The site on this tail assembly chaperone poses a mixed chemical problem. Its helices present a greasy surface rich in methionine, while the flanking loops carry charged side chains, most of them acidic. A binder, here a 118-residue nanobody, has to cover the first without stranding the second away from water or a polar partner.

Target sequence: MSKIVNITDKLNFEENPALQIGEMQVEVHADAETVLRLMGTFKDKDEADINTVTEMMGLLFDPEAVEQLCAMKKDGKKLSAKSLMVIVQEAMNLVMGEDSPGEQ

Starting nanobody: QVQLVESGGGLVQAGGSLRLSCAASGFDAAYRIVAWFRRAPGKEREFVAAIKWAPGRTFYTDSVKGRFTISRDHAKNTVSLQMNSLRPEDTAVYYCATIDTFSLSWYWGQGTRVTVSA

A model of the two together, with the target as the first chain:
């Protein structure tokens, strides 16, 4: 019978951040594989275009969350492309960036 | 003004080592992701390694895992890439970069050339 060693307490698991969008709380994937894949979306590009932003959405959010965001309506109107861009920008800030906080 | 300046490139034989350095100014590298990318002749720029703010978190593309180590020196506001067990396919211009998430734009250094001879 093989020995089983529980190493769970020796591991560091990251808790994903989330965005609040209206009443919806959307988990943002901040794990190592997601970061690696996001880096791959910018091969020879200096700035994300719409196609890159769409690819990033699929990496940053669960498929179900993407469906909910695309189906979200206010007064019968869907989120604009500009609003979807803002959502991606905020998610990227949670995953990769932060504004300089200053010294204190 | 965000600026990144690479140094440490050169010619090395396969199996050898090089250490690249990226001097950052206009931002605190301890609080932003800093990445190394490379462009081999005739290829697209590809991700190599990145380091995220404290506590230092590192990311590596599969082809360099176990051979390359990214690190930072907070006092000097520099990020380094230690490259061991170099192979001819590691030949490229290596760029240091950071992303501005407001514009989803990368800021790049000028690049430093690494040539690995067989």
């Amino acid at each position: 019978m093989s020995k089983i060693v529980n190493i769970t307490d020796k591991l560091n698991f990251e808790e994903n951040p989330a965005l609040q969008i209206g009443e919806m709380q959307v988990e943002v994937h901040a794990d190592a594989e997601t970061v690696l894949r996001l880096m791959g979306t910018f091969k020879d590009k200096d700035e994300a275009d719409i196609n890159t932003v769409t690819e990033m959405m699929g990496l940053l959010f669960d498929p179900e969350a993407v469906e909910q965001l695309c189906a979200m309506k206010k007064d019968g109107k869907k989120l604009s492309a500009k609003s979807l861009m803002v959502i991606v920008q905020e998610a990227m800030n949670l995953v990769m960036g932060e504004d300089s906080p200053g010294e204190q | 003004q965000v600026q990144l300046v690479e140094s440490g490139g050169g010619l090395v034989q396969a199996g050898g080592s090089l250490r690249l350095s990226c001097a950052a100014s206009g931002f605190d590298a301890a609080y932003r992701i800093v990445a190394w990318f490379r462009r081999a002749p005739g290829k697209e720029r590809e991700f190599v390694a990145a380091i995220k703010w404290a506590p230092g978190r590192t990311f590596y593309t599969d082809s360099v895992k176990g051979r390359f180590t990214i690190s930072r020196d907070h006092a000097k506001n520099t990020v380094s890439l230690q490259m061991n067990s170099l192979r001819p396919e590691d030949t490229a211009v290596y760029y240091c970069a950071t992303i501005d998430t407001f514009s989803l734009s990368w800021y790049w250094g000028q690049g430093t050339r690494v040539t690995v001879s067989a």

All structures and changes in binding described here are computed, not measured. Numbering runs sequentially along each chain and follows no antibody scheme. Target residues are always marked as such, and all others belong to the nanobody. Each trial mutates the working design, meaning the best so far, and is compared with it.

Trial 1. Can you tell me whether F59N improves or worsens binding to the target?

Prediction: It worsens binding. F59, in CDR2, rests against target A32, V35 and L36, a nonpolar stretch of helix. With asparagine there, the nanobody cannot be placed reliably. A small polar amide is probably a poor substitute for an aromatic ring on this surface.

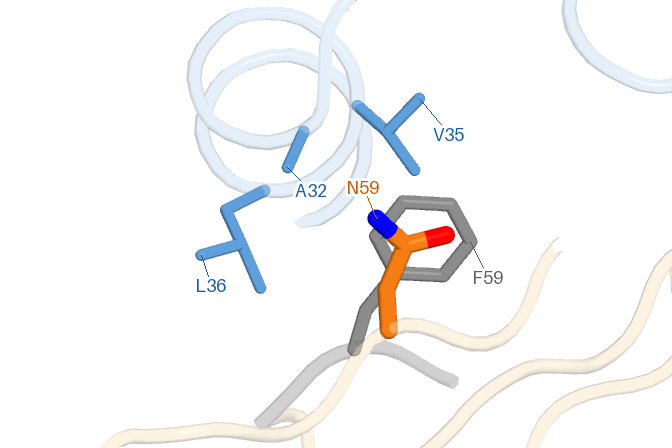
F59N beside target A32, V35 and L36, with the old side chain in gray, the new one in orange and target residues in blue. Throughout, dashed lines are the polar contacts of just the one model drawn; the discussion ignores those that don't recur across predictions.

Trial 2. Would you expect P55S to help this binder engage the target?

Prediction: Yes, it should help. P55, in CDR2, has no lasting contact, whereas serine hydrogen bonds to target D99 and, through its backbone, to target E98. Nearby, A54 settles against target E98, and K52 gains a hydrogen bond to the backbone of target G97 and a salt bridge with target D99. Replacing proline frees a backbone NH and adds a hydroxyl, which plausibly lets CDR2 fit this acidic loop. P55S joins the working design.

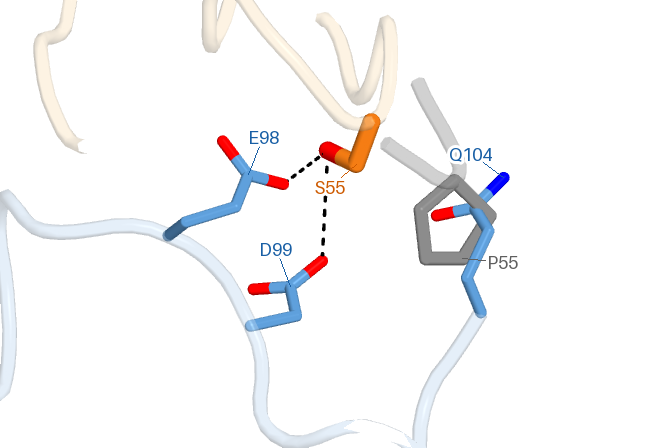
P55S with target E98, D99 and Q104.

Trial 3. Weaker or stronger: the binder with I33Y?

Prediction: Weaker. I33, in CDR1, lies against target M39 and M96, and tyrosine does the same. However, K52 loses its hydrogen bonds to the backbone of target V95 and G97 and its salt bridge with target D99. The larger ring seems to be accommodated at the expense of CDR2.

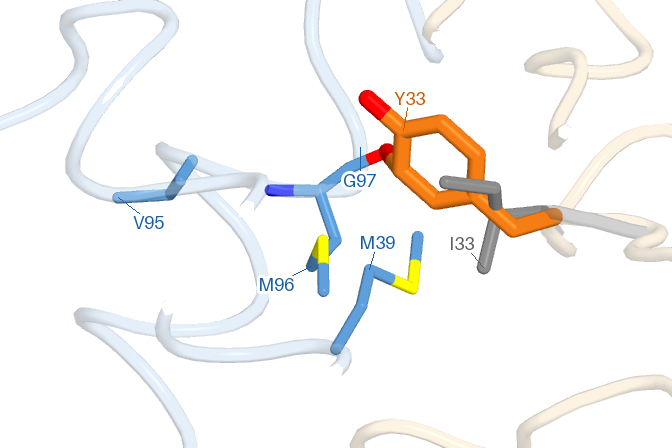
I33Y with target M39, V95, M96 and G97, the old binder laid onto the new pose.

Trial 4. Is the variant with Y31T and I33A worth synthesizing if my goal is tighter binding?

Prediction: No, it probably binds worse. Both CDR1 side chains shrink. Y31 leans on target E98, but threonine only grazes target G97 and E98. Alanine at 33 loses target M39 and scarcely reaches target M96. Lost packing is the likely cost, though it cannot be divided between the mutations.

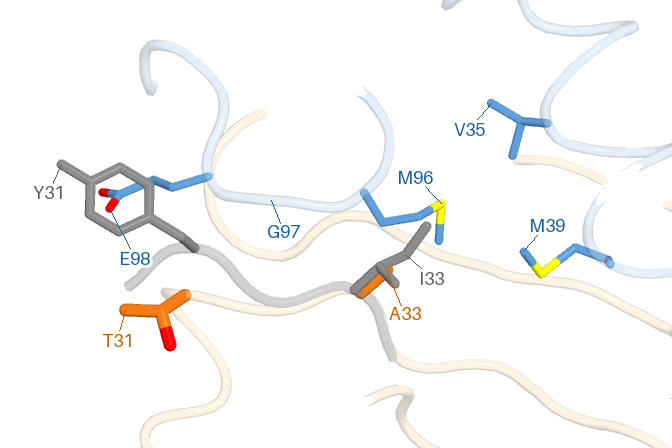
Y31T and I33A with target M39, M96, G97 and E98.

Trial 5. Is Y31I with S55G an upgrade over the working design for binding?

Prediction: No, it's a sideways move. Isoleucine at 31 gives up the tyrosine's contact with target E98, and glycine at 55 loses the hydrogen bonds to target E98 and D99. Meanwhile R32 gains a hydrogen bond to target N93 and contact with target G97, which may offset those losses. Neither mutation is kept.

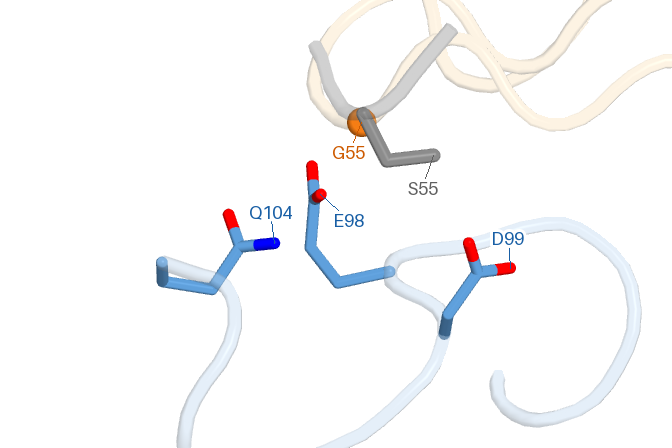
S55G with target E98, D99 and Q104.

Trial 6. Does the I33R variant bind the target less or more avidly than the working design?

Prediction: Far less avidly. The isoleucine's contact with target M39 and M96 gives way to a complex with no dependable arrangement. Arginine would bring a long, charged side chain among methionines, which offer little to repay the loss of its surrounding water.

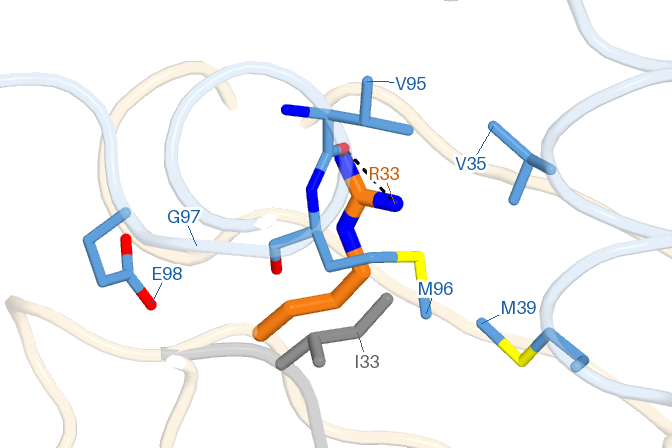
I33R with target V35, M39 and M96.

Trial 7. Does K52N improve or worsen binding to the target?

Prediction: It worsens binding greatly. K52, in CDR2, hydrogen bonds to the backbone of target V95 and G97 and pairs with target D99. Asparagine instead bonds to the backbone of target M96. Y31, A54 and S55 also lose contacts with target E98, although S105 gains a hydrogen bond to target E47. The lysine's reach and charge appear to hold the target loop where neighboring residues can meet it.

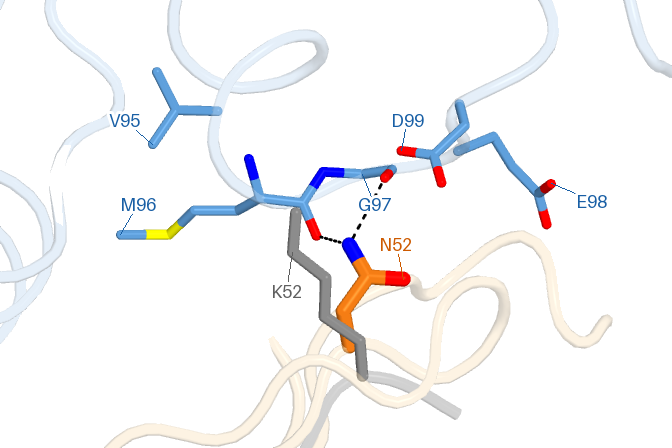
K52N with target residues V95 through D99.

Trial 8. Would you expect A30K with K52R to help this binder engage the target?

Prediction: No, the pair should hinder engagement. A30, in CDR1, only brushes target E98, and lysine there finds no stable partner. Arginine at 52 keeps the bond to the backbone of target V95 but loses target G97 and D99, while Y31 comes away from target E98. Positive charge alone may be insufficient at 52, though A30K could share the blame.

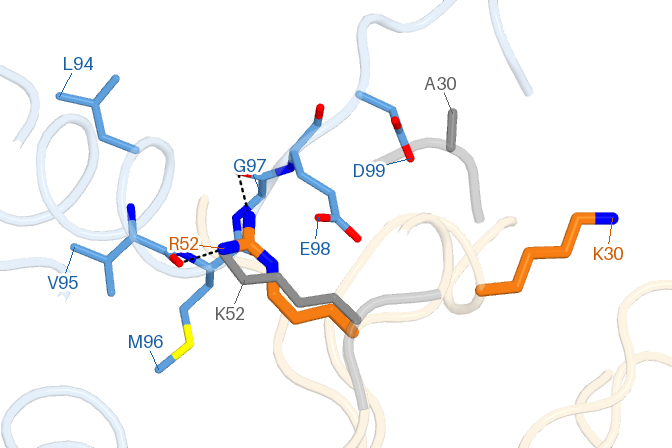
K52R and A30K with target residues L94 through D99.

Trial 9. Weaker or stronger: the binder with R57F and L104Y?

Prediction: Much weaker. R57, in CDR2, forms salt bridges with target E14 and D99. L104, in CDR3, nestles among target A48, M56, Q89 and M92 and shares a backbone hydrogen bond with target A48. The variant has no trustworthy bound structure. Phenylalanine cannot form those salt bridges and tyrosine may crowd the leucine's pocket, so either could be responsible.

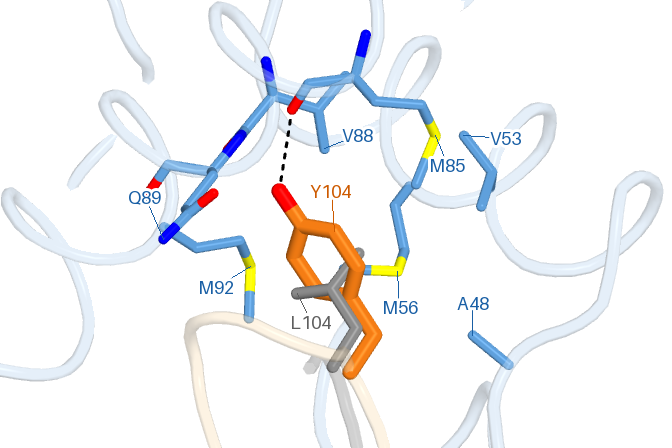
L104Y with target A48, M56, Q89 and M92.

Trial 10. Is the variant with I33M and K52Y worth making for tighter binding?

Prediction: No, it probably binds worse. Methionine at 33 preserves contact with target M39 and M96. Tyrosine at 52 bonds to the backbone of target V95 and lies against target E98, but the lysine's links to target G97 and D99 disappear, as does the S55 backbone bond to target E98. These losses point toward position 52 without isolating it.

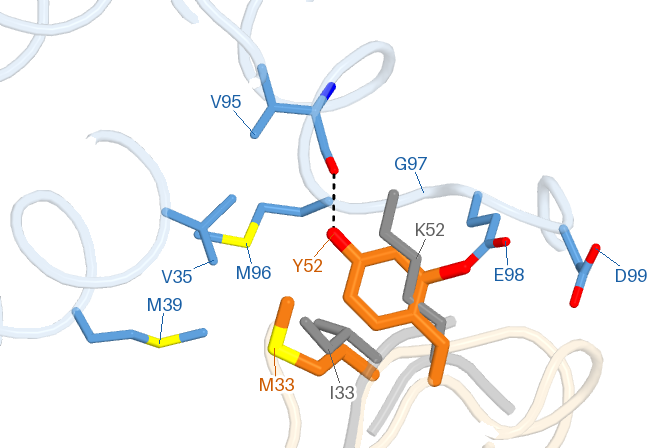
K52Y and I33M with target M39 and target residues V95 through D99.

Trial 11. Is K52R with T101D an upgrade over the working design?

Prediction: No, it's a large downgrade. T101, in CDR3, sits against target M92, N93 and M96 and hydrogen bonds to target N93. With both it and the loop-binding K52 replaced, no convincing complex emerges. K52R is also present in the milder setback of trial 8, which hints that a carboxylate beside the methionines adds a penalty.

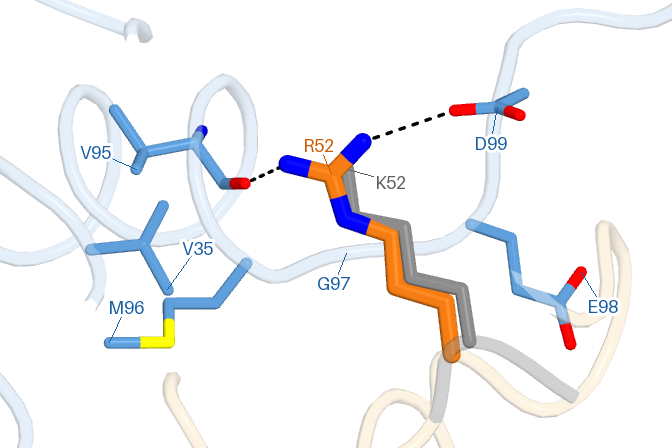
K52R with target V35 and target residues V95 through D99.

Trial 12. Does the variant with K52N and I99T bind less or more avidly than the working design?

Prediction: Far less avidly. I99, in CDR3, contacts target F42 and M96, and threonine would put a hydroxyl into that oily patch. The variant's position on the target is too uncertain to read new contacts. K52N alone already brings a large predicted loss, so the cost of I99T remains unknown.

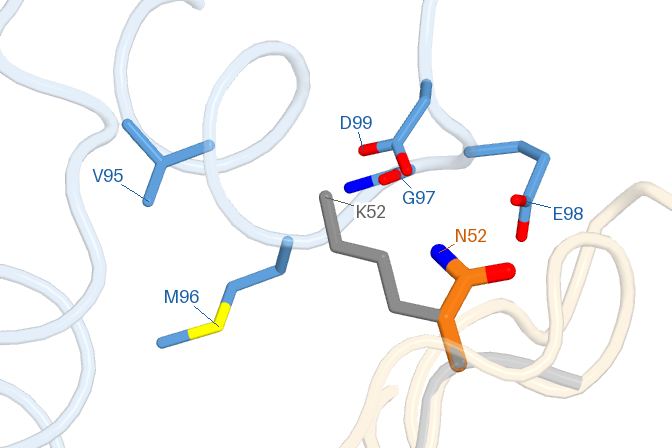
K52N with target residues V95 through D99, the variant laid onto the earlier design's pose.

Trial 13. Can you tell me whether R32K with W106M improves or worsens binding?

Prediction: It improves binding. R32, in CDR1, hardly reaches target M96, whereas lysine hydrogen bonds to target N93 and rests on target G97. In CDR3, methionine at 106 gives up the tryptophan's contact with target M39 but retains target F42 and the backbone pairing with target D46. Framework residue W108 gains a hydrogen bond to the backbone of target K45.

There are losses too: Y31 leaves target E98, L104 leaves target M56, and R45 loses a salt bridge with target D46. A slimmer, flexible side chain at 106 may let the surfaces settle differently, but this mixed exchange does not clearly explain the gain or assign it to either mutation. Both join P55S in the working design.

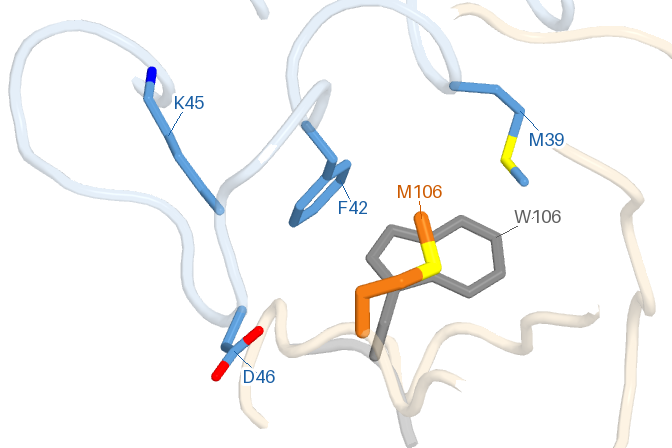
W106M with target M39, F42, K45 and D46.

Trial 14. Would you expect F102G with S103I to help this binder engage the target?

Prediction: No, engagement seems unaffected. Position 102, in CDR3, hydrogen bonds to target Q89 through its backbone, which glycine also does. S103 has no persistent contact, and isoleucine merely skims target Q89. R57 loses its salt bridge with target E14. Neither mutated side chain appears to contribute much, and the pair is not kept.

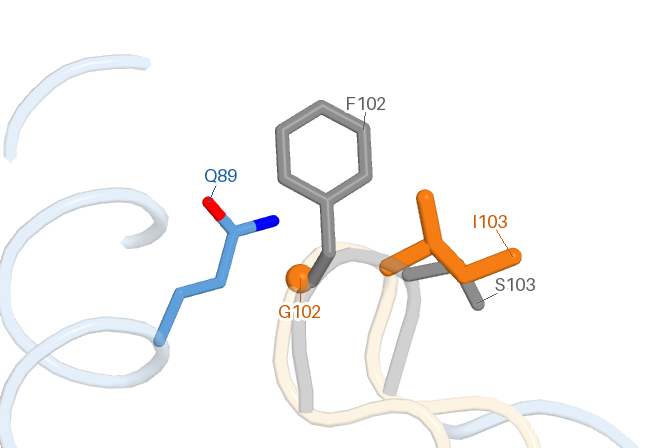
F102G and S103I with target Q89.

Trial 15. Weaker or stronger: the binder with K52H?

Prediction: Weaker. Histidine hydrogen bonds to target E98 and the backbone of target M96, replacing the lysine's bonds to the backbone of target V95 and G97 and its salt bridge with target D99. A shorter, mostly neutral ring apparently suits these carbonyls and acids less well than an ammonium group does.

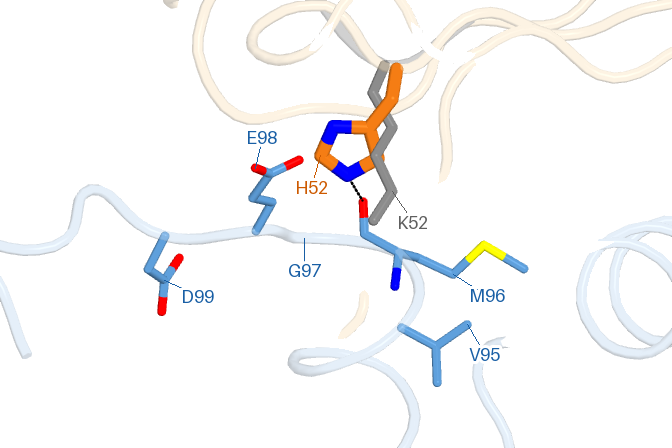
K52H with target residues V95 through D99.

Trial 16. Is the variant with R57S and T101V worth synthesizing if my goal is tighter binding?

Prediction: No, it probably binds worse. Serine at 57 loses the salt bridge with target E14 and finds no replacement. Valine at 101 mimics threonine's shape and still meets target M92, N93 and M96, but lacks the hydroxyl to bond with target N93. K52 also loses its bond to the backbone of target G97. Any of these polar losses could contribute.

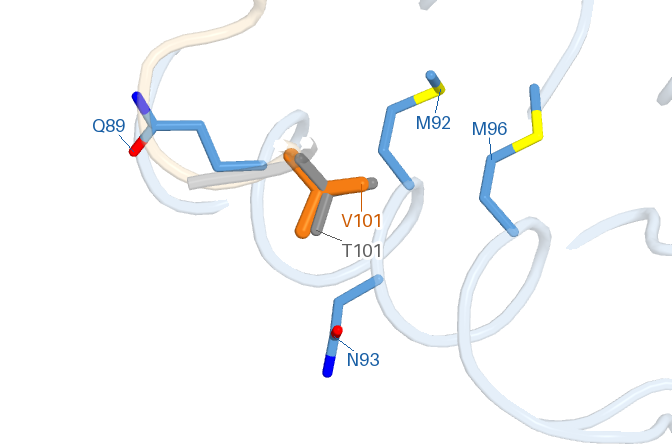
T101V with target Q89, M92, N93 and M96.

Trial 17. Is I33Q an upgrade over the working design for binding?

Prediction: No, it's a large downgrade. I33 now rests on target M96, while glutamine makes only glancing contact with target M39 and M96. Framework residue R45 also loses a hydrogen bond to the backbone of target K43. As with arginine, a polar group seems badly matched to these methionines.

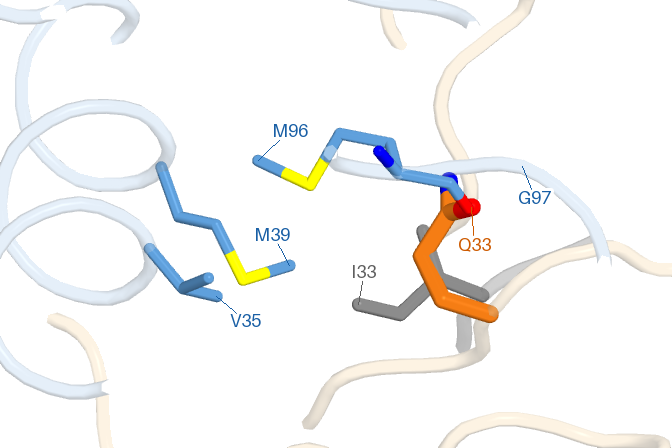
I33Q with target V35, M39, M96 and G97.

Trial 18. May I ask whether the variant with I33Y and L104R binds less or more avidly than the working design?

Prediction: Far less avidly. I33 covers target M96, and L104 fits among target A48, Q89 and M92. Once both are replaced, the nanobody finds no well-defined seat. I33Y alone is a more moderate setback in an earlier design, so a charge in the leucine's largely nonpolar pocket plausibly adds to the damage.

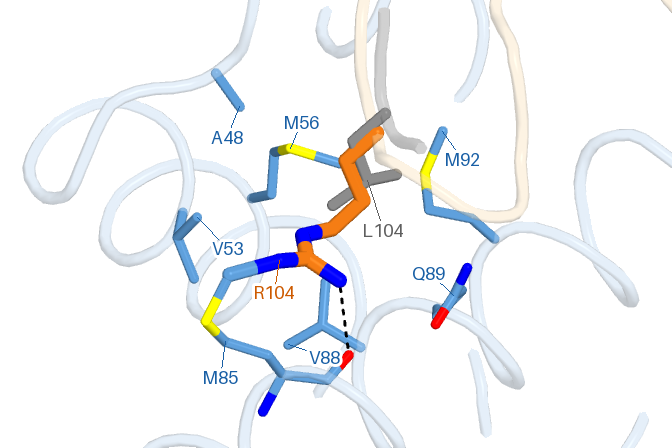
L104R with target A48, M56, Q89 and M92.

Trial 19. Does F102G with S105R improve or worsen binding to the target?

Prediction: It improves binding. Glycine at 102 preserves the backbone hydrogen bond to target Q89. S105, in CDR3, only brushes target D46 and E47, whereas arginine lies along target E47 and forms a salt bridge with it. That charge pairing is the likeliest explanation, although neither mutation is tested alone. Both enter the working design.

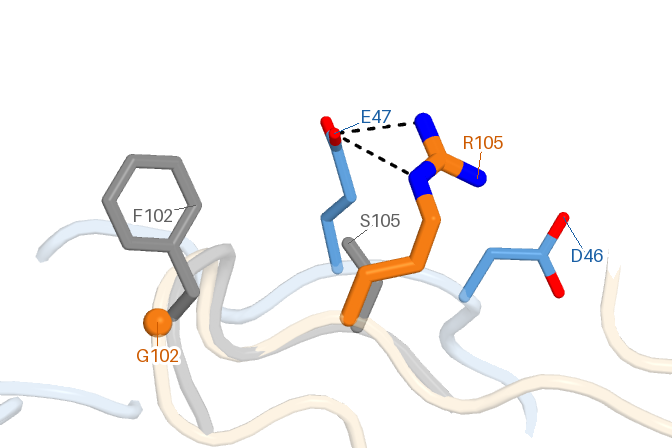
S105R and F102G with target D46 and E47.

The best design overall is the one from trial 19, carrying R32K, P55S, F102G, S105R and W106M. It is predicted to bind far better than the starting nanobody, with moderate confidence in the modelled interface.

Final nanobody: QVQLVESGGGLVQAGGSLRLSCAASGFDAAYKIVAWFRRAPGKEREFVAAIKWASGRTFYTDSVKGRFTISRDHAKNTVSLQMNSLRPEDTAVYYCATIDTGSLRMYWGQGTRVTVSA

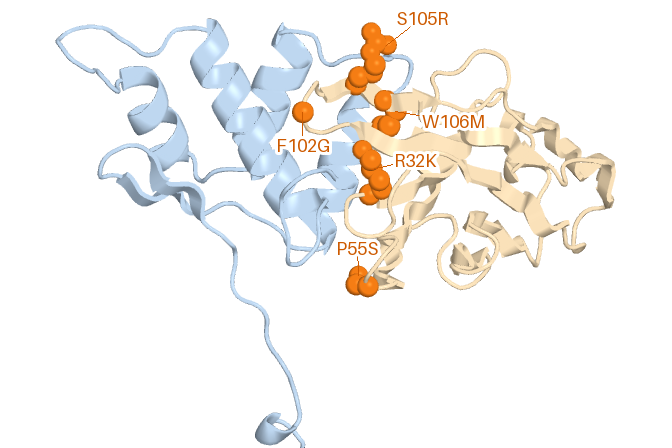
The whole final complex, with the target in pale blue, the binder in pale orange and side chains that differ from the start as orange spheres.

Over the target's helices, the predictions favor nonpolar side chains of fitting size. F59 covers target A32 and V35, framework residues F37 and F47 cover target M39, and I99 and M106 meet target F42. I33 rests on target M96, and L104 sits among target A48, Q89 and M92. At 101, threonine combines packing with a hydrogen bond to target N93.

Along the loops, the predictions favor hydrogen bond donors and complementary charges. Lysine at 52 reaches the backbone of target V95 and G97, serine at 55 bonds to target E98, and arginine at 105 pairs with target E47. In the framework, R39 and R45 pair with target D44, and E44 with target K43. The CDR3 backbone at 102, 104 and 106 bonds to target Q89, A48 and D46 respectively, and position 102 appears to need no side chain.

The predictions argue against polar, charged or bulky aromatic residues at 33, asparagine at 59, and every tested replacement for K52. Shrinking 31 and 33 together, placing aspartate at 101, or putting tyrosine or arginine at 104 also looks unfavorable, though that evidence comes only from paired mutations.